The target was a DUF1987 domain-containing protein from Bacteroidota, possibly a single domain of it.

Target sequence: MNKLFISPAKGTFGIHFDPKRGIFEISGNSFPPNAMEFFEPIVEWVNKFLSDEPKAPISIVFKVNYFNTSSSKYIYKILELFHKNHEKFNNVKLIWHTHDSEDELYEDWRSLIQDLDIPHEVVYKE

Starting nanobody (both chains numbered sequentially): DVQLQASGGGSVQAGGSLRLSCVASQNILSGSSNGWYRQVPGSQRERVALINRYFIMYAGSVEGRFTISRDNAKNSIYLQMNNLKPEDSAVYYCRALAGDDYWGQGTQVTVSS

Predicted structure:
């Protein structure tokens, strides 16, 4: 399956999903007026990728500065899909990049993922 | 009630070009994701291209050769297909996803060697 690349914009995430390397990067800010319009094509791509039940390591990398409530629901939906693959193959980890030692968005993100039981790590200073 | 009418298919030699059109019966393309999908008998439909207000995406097999566009004033979605290959032969379907999911009836593209 070929890469998915969406350039970051002022109010929508950059997306760089590379199946061959197993690196799935989400970056920037997300507050689209229509979150379904932005995210559903990405969800469809992820479903297709995971339909092959990949066993190779998957790293989901967050270089995120802001997301609103509607975006957080889609982030969770995407991670829930990867969680199902992780339950089978123990092959998914999450990586959060932070700019600050007191990162409120990181705490929101941790609350979002706490029920998914996927290993995660934090990287300080890119 | 909403109908998508696909057209522009046909037969062409390898290396040739075709332009597909899809007209919506109502103004539903604004605020929706619009795409072209293709299907070979016995296979699942695959997404070839998608356009919405935020981005355009292509399947890797057509990137650089195909261009999706739309004209909201004409309720139309287009697919310009250049440098066609025999493996591009399929029925092409347009789609509009706007809460509800709308599909065109399909148009056959046949590329001969």
């Amino acid at each position: 399956m070929n890469k998915l690349f969406i350039s970051p914009a002022k109010g929508t995430f950059g997306i760089h999903f590379d199946p061959k390397r197993g690196i799935f990067e989400i970056s920037g800010n997300s507050f689209p007026p229509n979150a379904m319009e932005f995210f559903e094509p990405i969800v469809e791509w992820v479903n297709k990728f995971l339909s092959d039940e990949p066993k190779a390591p998957i790293s989901i990398v967050f270089k995120v500065n802001y997301f609103n409530t509607s975006s957080s629901k889609y982030i969770y939906k995407i991670l829930e899909l990867f969680h199902k693959n992780h339950e089978k193959f123990n092959n998914v980890k999450l990586i959060w990049h932070t700019h600050d030692s007191e990162d409120e968005l990181y705490e929101d993100w941790r609350s979002l993922i706490q029920d998914l039981d996927i290993p995660h790590e934090v990287v300080y200073k890119e | 009630d909403v109908q998508l009418q696909a057209s522009g298919g046909g037969s062409v030699q390898a290396g040739g070009s075709l332009r597909l059109s899809c007209v919506a019966s109502q103004n539903i393309l604004s605020g929706s994701s619009n795409g072209w999908y293709r299907q070979v008998p016995g296979s699942q439909r695959e997404r070839v291209a998608l356009i919405n207000r935020y981005f355009i995406m292509y399947a890797g097999s057509v990137e650089g050769r195909f261009t999706i566009s739309r004209d909201n004033a004409k309720n139309s979605i287009y697919l310009q297909m250049n440098n066609l290959k025999p493996e591009d032969s399929a029925v092409y379907y347009c789609r509009a996803l706007a809460g509800d999911d709308y599909w065109g009836q399909g148009t056959q593209v046949t590329v001969s060697s």

All structures and binding outcomes described here were predicted computationally, not measured.

## Candidate 1

S33Y+Y54K+M57A gave a large predicted loss against the starting design, which remained the parent. The binder's Ser33 (CDR1) had hydrogen-bonded to the backbone of target Glu37. In CDR2, Tyr54 had rested against target Thr12, Pro32, Pro33, Glu37 and Phe38, and Met57 against Leu4. The candidate could not be placed reliably, and no single mutation could be blamed.

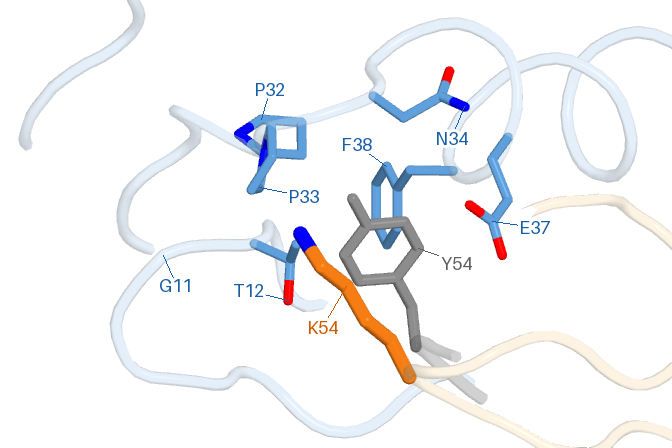
Y54K overlaid on the parent pose near target Pro32, Asn34 and Phe38, with the old side chain gray, the new one orange and target residues blue. Here and below, any dashes link polar atoms that lie close in one sampled model; only those that persist from model to model count as bonds in the text.

## Candidate 2

G31T+R53N+G99T scored above the parent and replaced it. In CDR2, Asn53 exchanged arginine's salt bridge to target Glu37 for a neutral hydrogen bond, keeping the backbone bond and packing. Thr31 (CDR1) lost glycine's backbone bond to target Asn34, while position 99 (CDR3) still only grazed target Met36. The contacts did not explain the gain or single out a mutation.

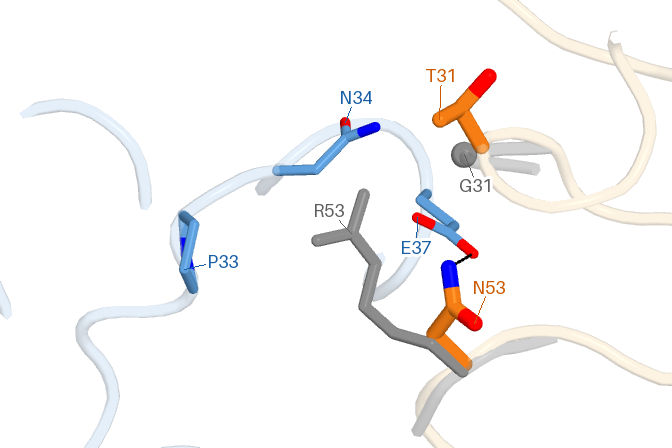
R53N and G31T beside target Pro33, Asn34 and Glu37.

## Candidate 3

With F55L, predicted affinity was far lower, and the parent was kept. The CDR2 residue Phe55 had lain against target Ile6, Phe38 and Pro41, whereas the leucine variant had no dependable binding mode. This nonpolar patch probably needed a broad, flat ring.

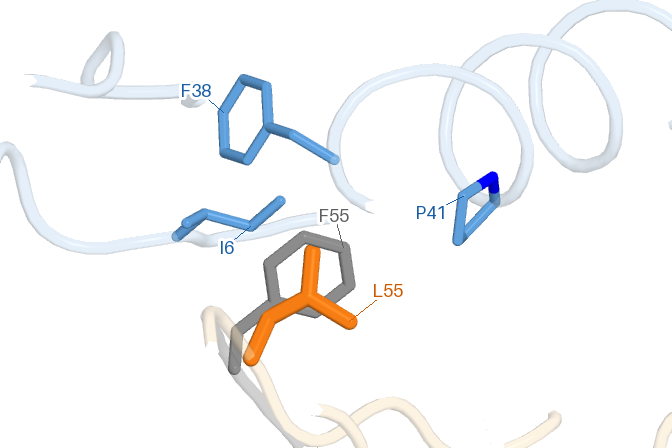
F55L beside target Ile6, Phe38 and Pro41.

## Candidate 4

L50F also scored far below the parent and was dropped. Leu50, in CDR2, had packed against target Pro41, but with phenylalanine the complex became uncertain. The larger, more rigid side chain may have lacked room.

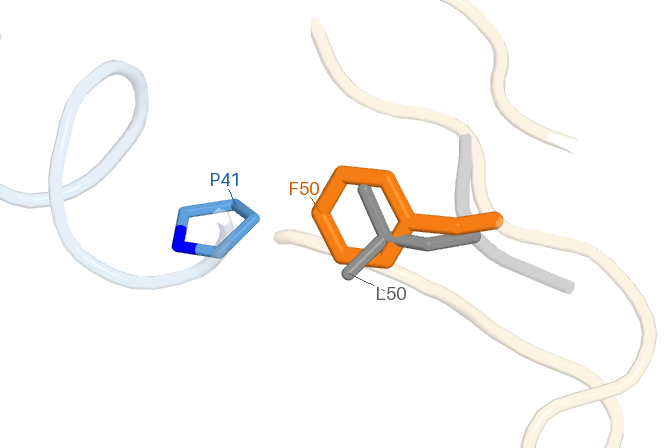
L50F beside target Pro41.

## Candidate 5

S33N produced a predicted gain and was carried forward. Asn33 preserved serine's hydrogen bond to the backbone of target Glu37 and added packing against Glu37 and Pro41. The longer side chain apparently reached more of the helix while still supplying a donor.

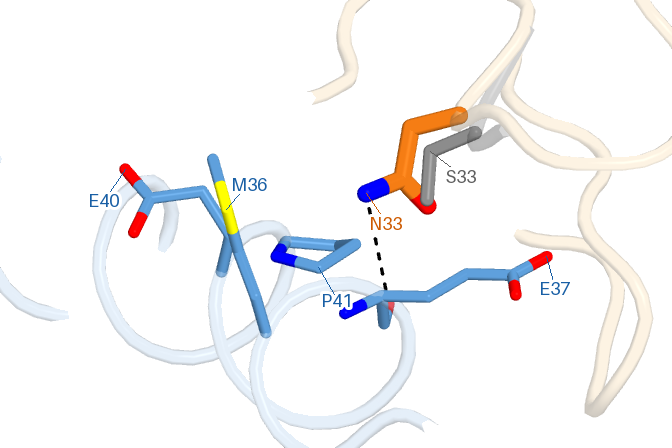
S33N beside target Met36, Glu37, Glu40 and Pro41.

## Candidate 6

N33T made predicted affinity much lower, so Asn33 stayed. Threonine retained the backbone bond and the Pro41 contact but no longer packed against target Glu37. In the framework, Tyr37 lost its hydrogen bond and packing with target Glu44, and Arg47 its packing with Pro41, although the binder's Tyr54 gained contact with target Pro33. Since serine had been tolerated, threonine's branch near the backbone may have shifted the binder.

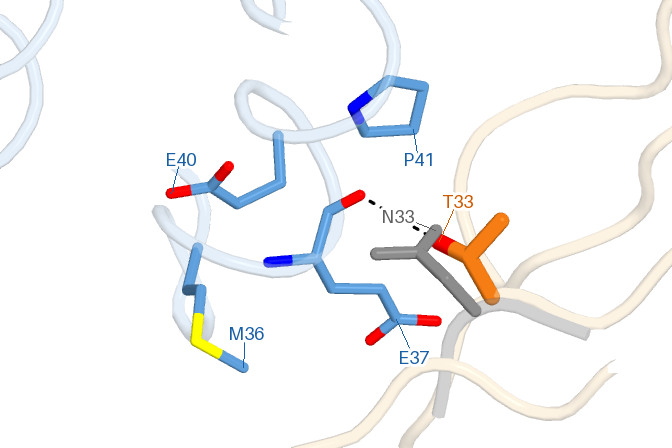
N33T beside target Met36, Glu37, Glu40 and Pro41.

## Candidate 7

T31N+Y54Q+M57I fell far below the parent and was discarded, with no reliable complex to inspect. The binder's Thr31 had been peripheral, Met57 had contacted target Leu4 and Trp45, and Tyr54 had combined extensive packing with a hydrogen bond to the target's Asn34 backbone. Losing the tyrosine was a plausible cause, though it was not isolated here.

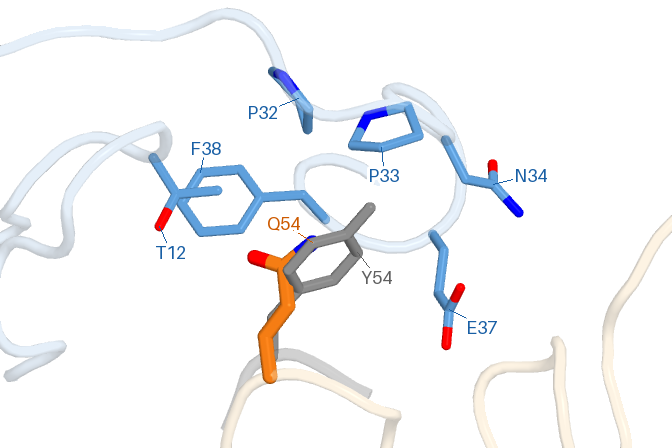
Y54Q overlaid on the parent pose near target Thr12, Pro32, Asn34 and Phe38.

## Candidate 8

N52Y brought a large predicted loss and was not retained. Asn52, in CDR2, had sat against target Glu37 and hydrogen-bonded to its backbone. The variant's placement was unresolved, but tyrosine was probably too long to make that close approach.

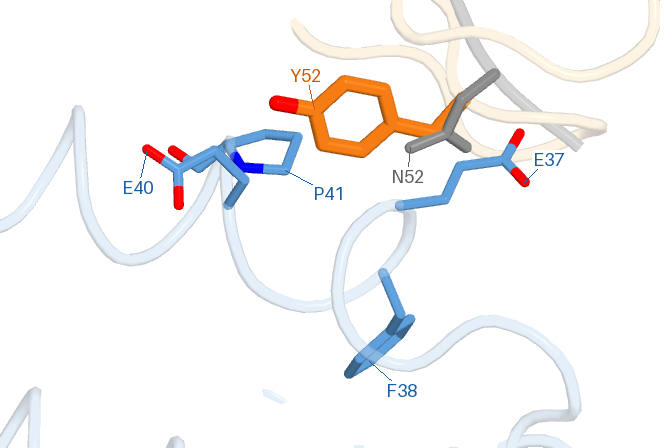
N52Y overlaid on the parent pose near target Glu37, Phe38, Glu40 and Pro41.

## Candidate 9

Y54F scored far below the parent, which was kept. The ring still met target Thr12, Pro32, Glu37 and Phe38, and added Pro33, but the hydrogen bond to the Asn34 backbone disappeared. The binder's Arg47 also lost packing with target Glu44. Because only a hydroxyl had been removed, its bond appeared to be an important anchor.

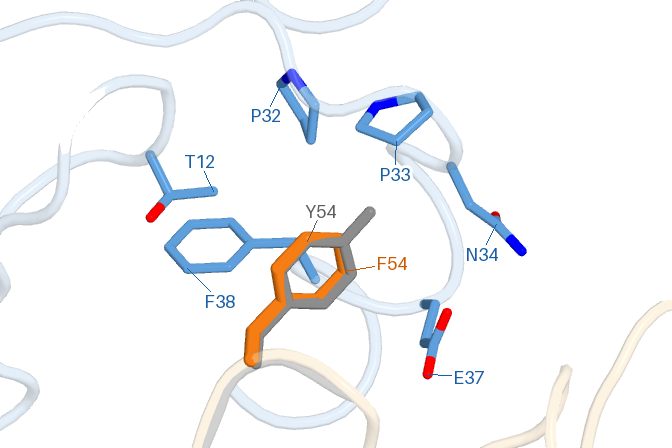
Y54F beside target Thr12, Pro32, Asn34 and Phe38.

## Candidate 10

F55L, now on the parent carrying Asn33, again gave a large predicted loss and was dropped. This time the modelled contacts could be read: leucine reached target Ile6 and Phe38 but missed Pro41. That supported the idea that a ring was needed to span the patch.

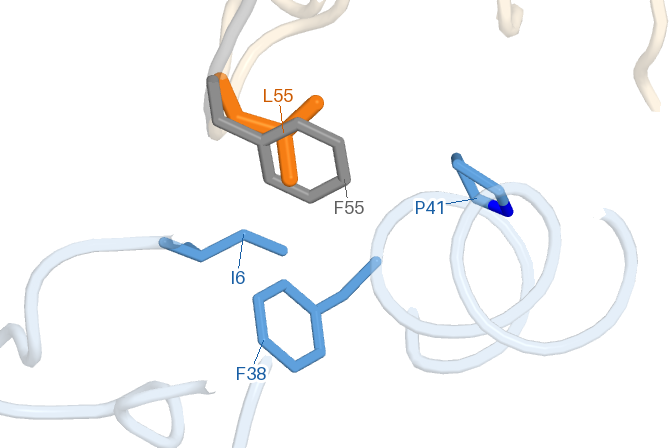
F55L beside target Ile6, Phe38 and Pro41.

## Candidate 11

For T31N+L50I+N52R, predicted affinity was far lower, and the parent stood. No trustworthy complex emerged. Alongside the peripheral change at 31, the mutations reshaped the binder residue touching target Pro41 and replaced the compact donor to the Glu37 backbone. Arginine could have been too long despite its complementary charge, but the effects were inseparable.

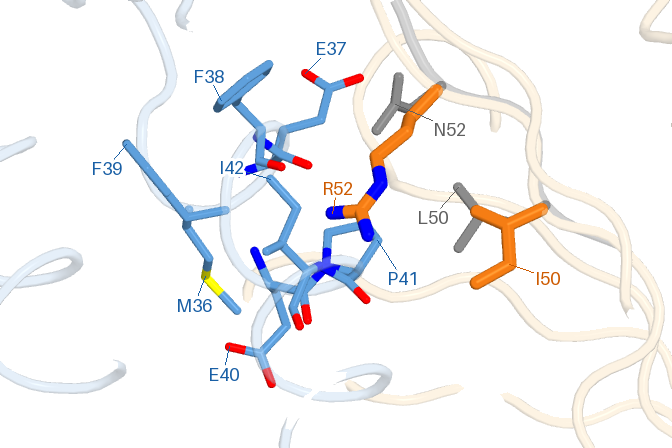
N52R and L50I overlaid on the parent pose near target Glu37, Phe38 and Pro41.

## Candidate 12

Y54L resulted in a large predicted loss, leaving Tyr54 in place. The binding mode became uncertain. Leucine offered neither the ring that had lain against target Pro32 and Phe38 nor the hydroxyl that had reached Asn34, consistent with a need for tyrosine specifically.

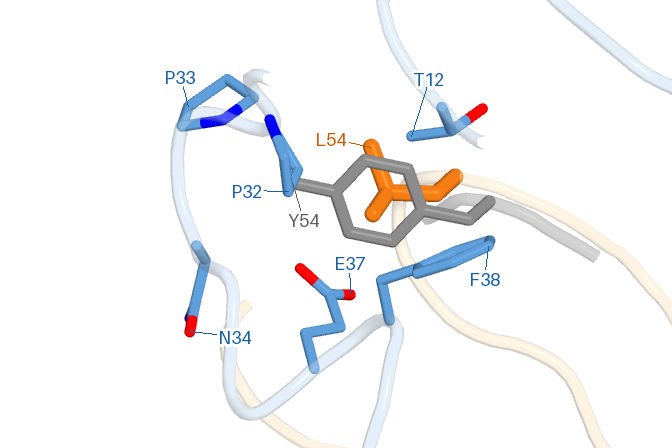
Y54L beside target Thr12, Pro32, Asn34 and Phe38.

## Candidate 13

N33V scored far below the parent and was set aside, without a reliable placement on the target. Valine branches like threonine and also lacks a side-chain donor for the backbone of target Glu37. Position 33 therefore seemed to prefer a small polar residue without that branch.

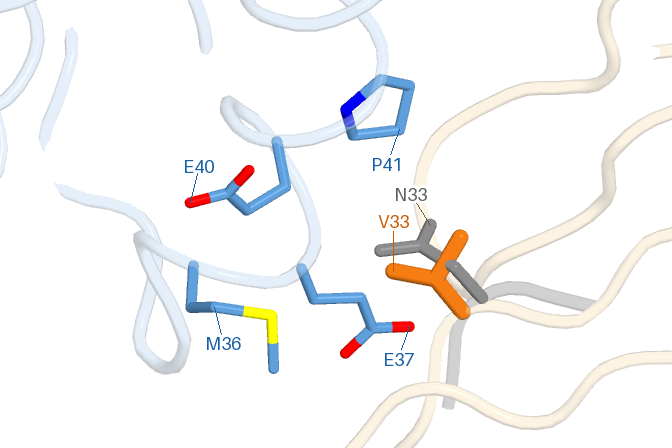
N33V beside target Met36, Glu37, Glu40 and Pro41.

## Candidate 14

F55Y yielded a large predicted gain and became the parent. Tyr55 kept the ring contacts with target Ile6, Phe38 and Pro41 and added a hydrogen bond to the Phe38 backbone. The hydroxyl probably secured a ring that already fitted well.

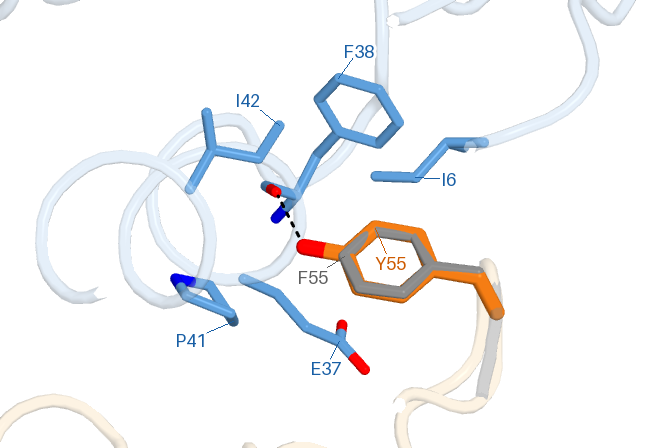
F55Y beside target Ile6, Phe38 and Pro41.

## Candidate 15

T31S left predicted affinity essentially unchanged, and Thr31 was retained. Both side chains only skimmed target Asn34 and Glu37, so threonine's methyl group seemed to contribute little at this edge of the interface.

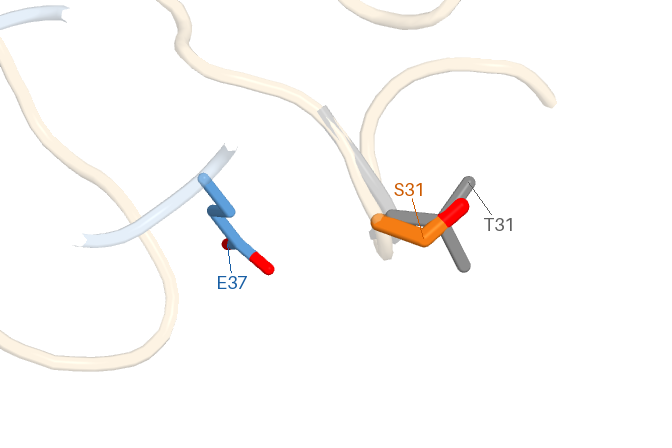
T31S beside target Glu37.

## Candidate 16

N53D scored below the parent and was not adopted. Asp53 kept the backbone bond and packing with target Glu37, but replaced asparagine's side-chain hydrogen bond with a close approach of negative charges. Repulsion likely outweighed a new backbone bond between binder Thr31 and target Asn34.

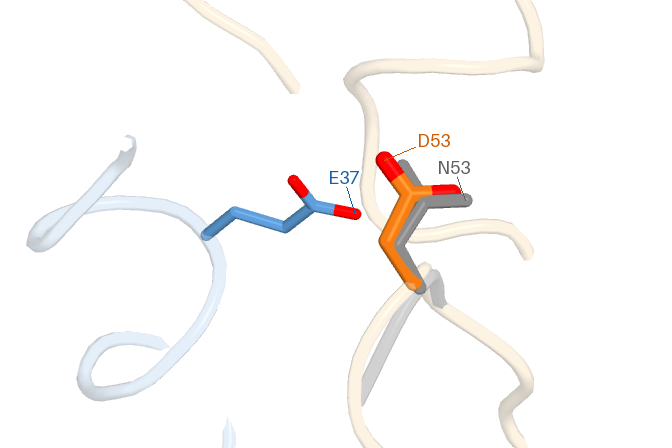
N53D beside target Glu37.

## Final design

Candidate 14 was the best overall, carrying G31T+S33N+R53N+F55Y+G99T. It scored far above the starting design, and its interface was predicted with confidence.

Final sequence: DVQLQASGGGSVQAGGSLRLSCVASQNILSTSNNGWYRQVPGSQRERVALINNYYIMYAGSVEGRFTISRDNAKNSIYLQMNNLKPEDSAVYYCRALATDDYWGQGTQVTVSS

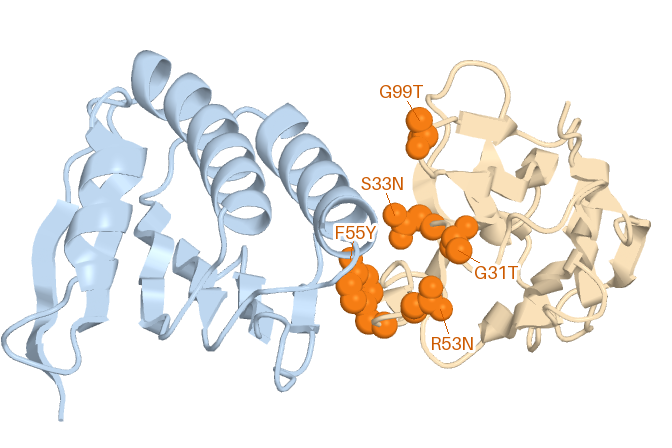
The final complex, with the target pale blue, the binder pale orange and side chains that differ from the start as orange spheres.

The predictions favored a binder that combined close packing with hydrogen bonds to the target's backbone. CDR2 carried much of the interface, with tyrosine preferred at both 54 and 55: Tyr54 covered target Thr12, Pro32, Glu37 and Phe38 while bonding to Asn34, and Tyr55 spanned Ile6, Phe38 and Pro41 while bonding to Phe38. Compact, neutral asparagines at binder positions 33, 52 and 53 suited target Glu37.

Nonpolar Leu50 and Met57 met target Pro41, with Met57 also reaching Leu4, although it was never varied alone. The binder's Tyr37, Arg47 and Arg95 (CDR3) engaged target Glu44 through a hydrogen bond and salt bridges, but were not mutated. Binder positions 31 and 99 made only marginal contact.

The predictions disfavored removing the ring or hydroxyl at 54 or 55, adding aromatic bulk at 50 or 52, placing threonine or valine at 33, and putting a negative charge at 53 next to target Glu37.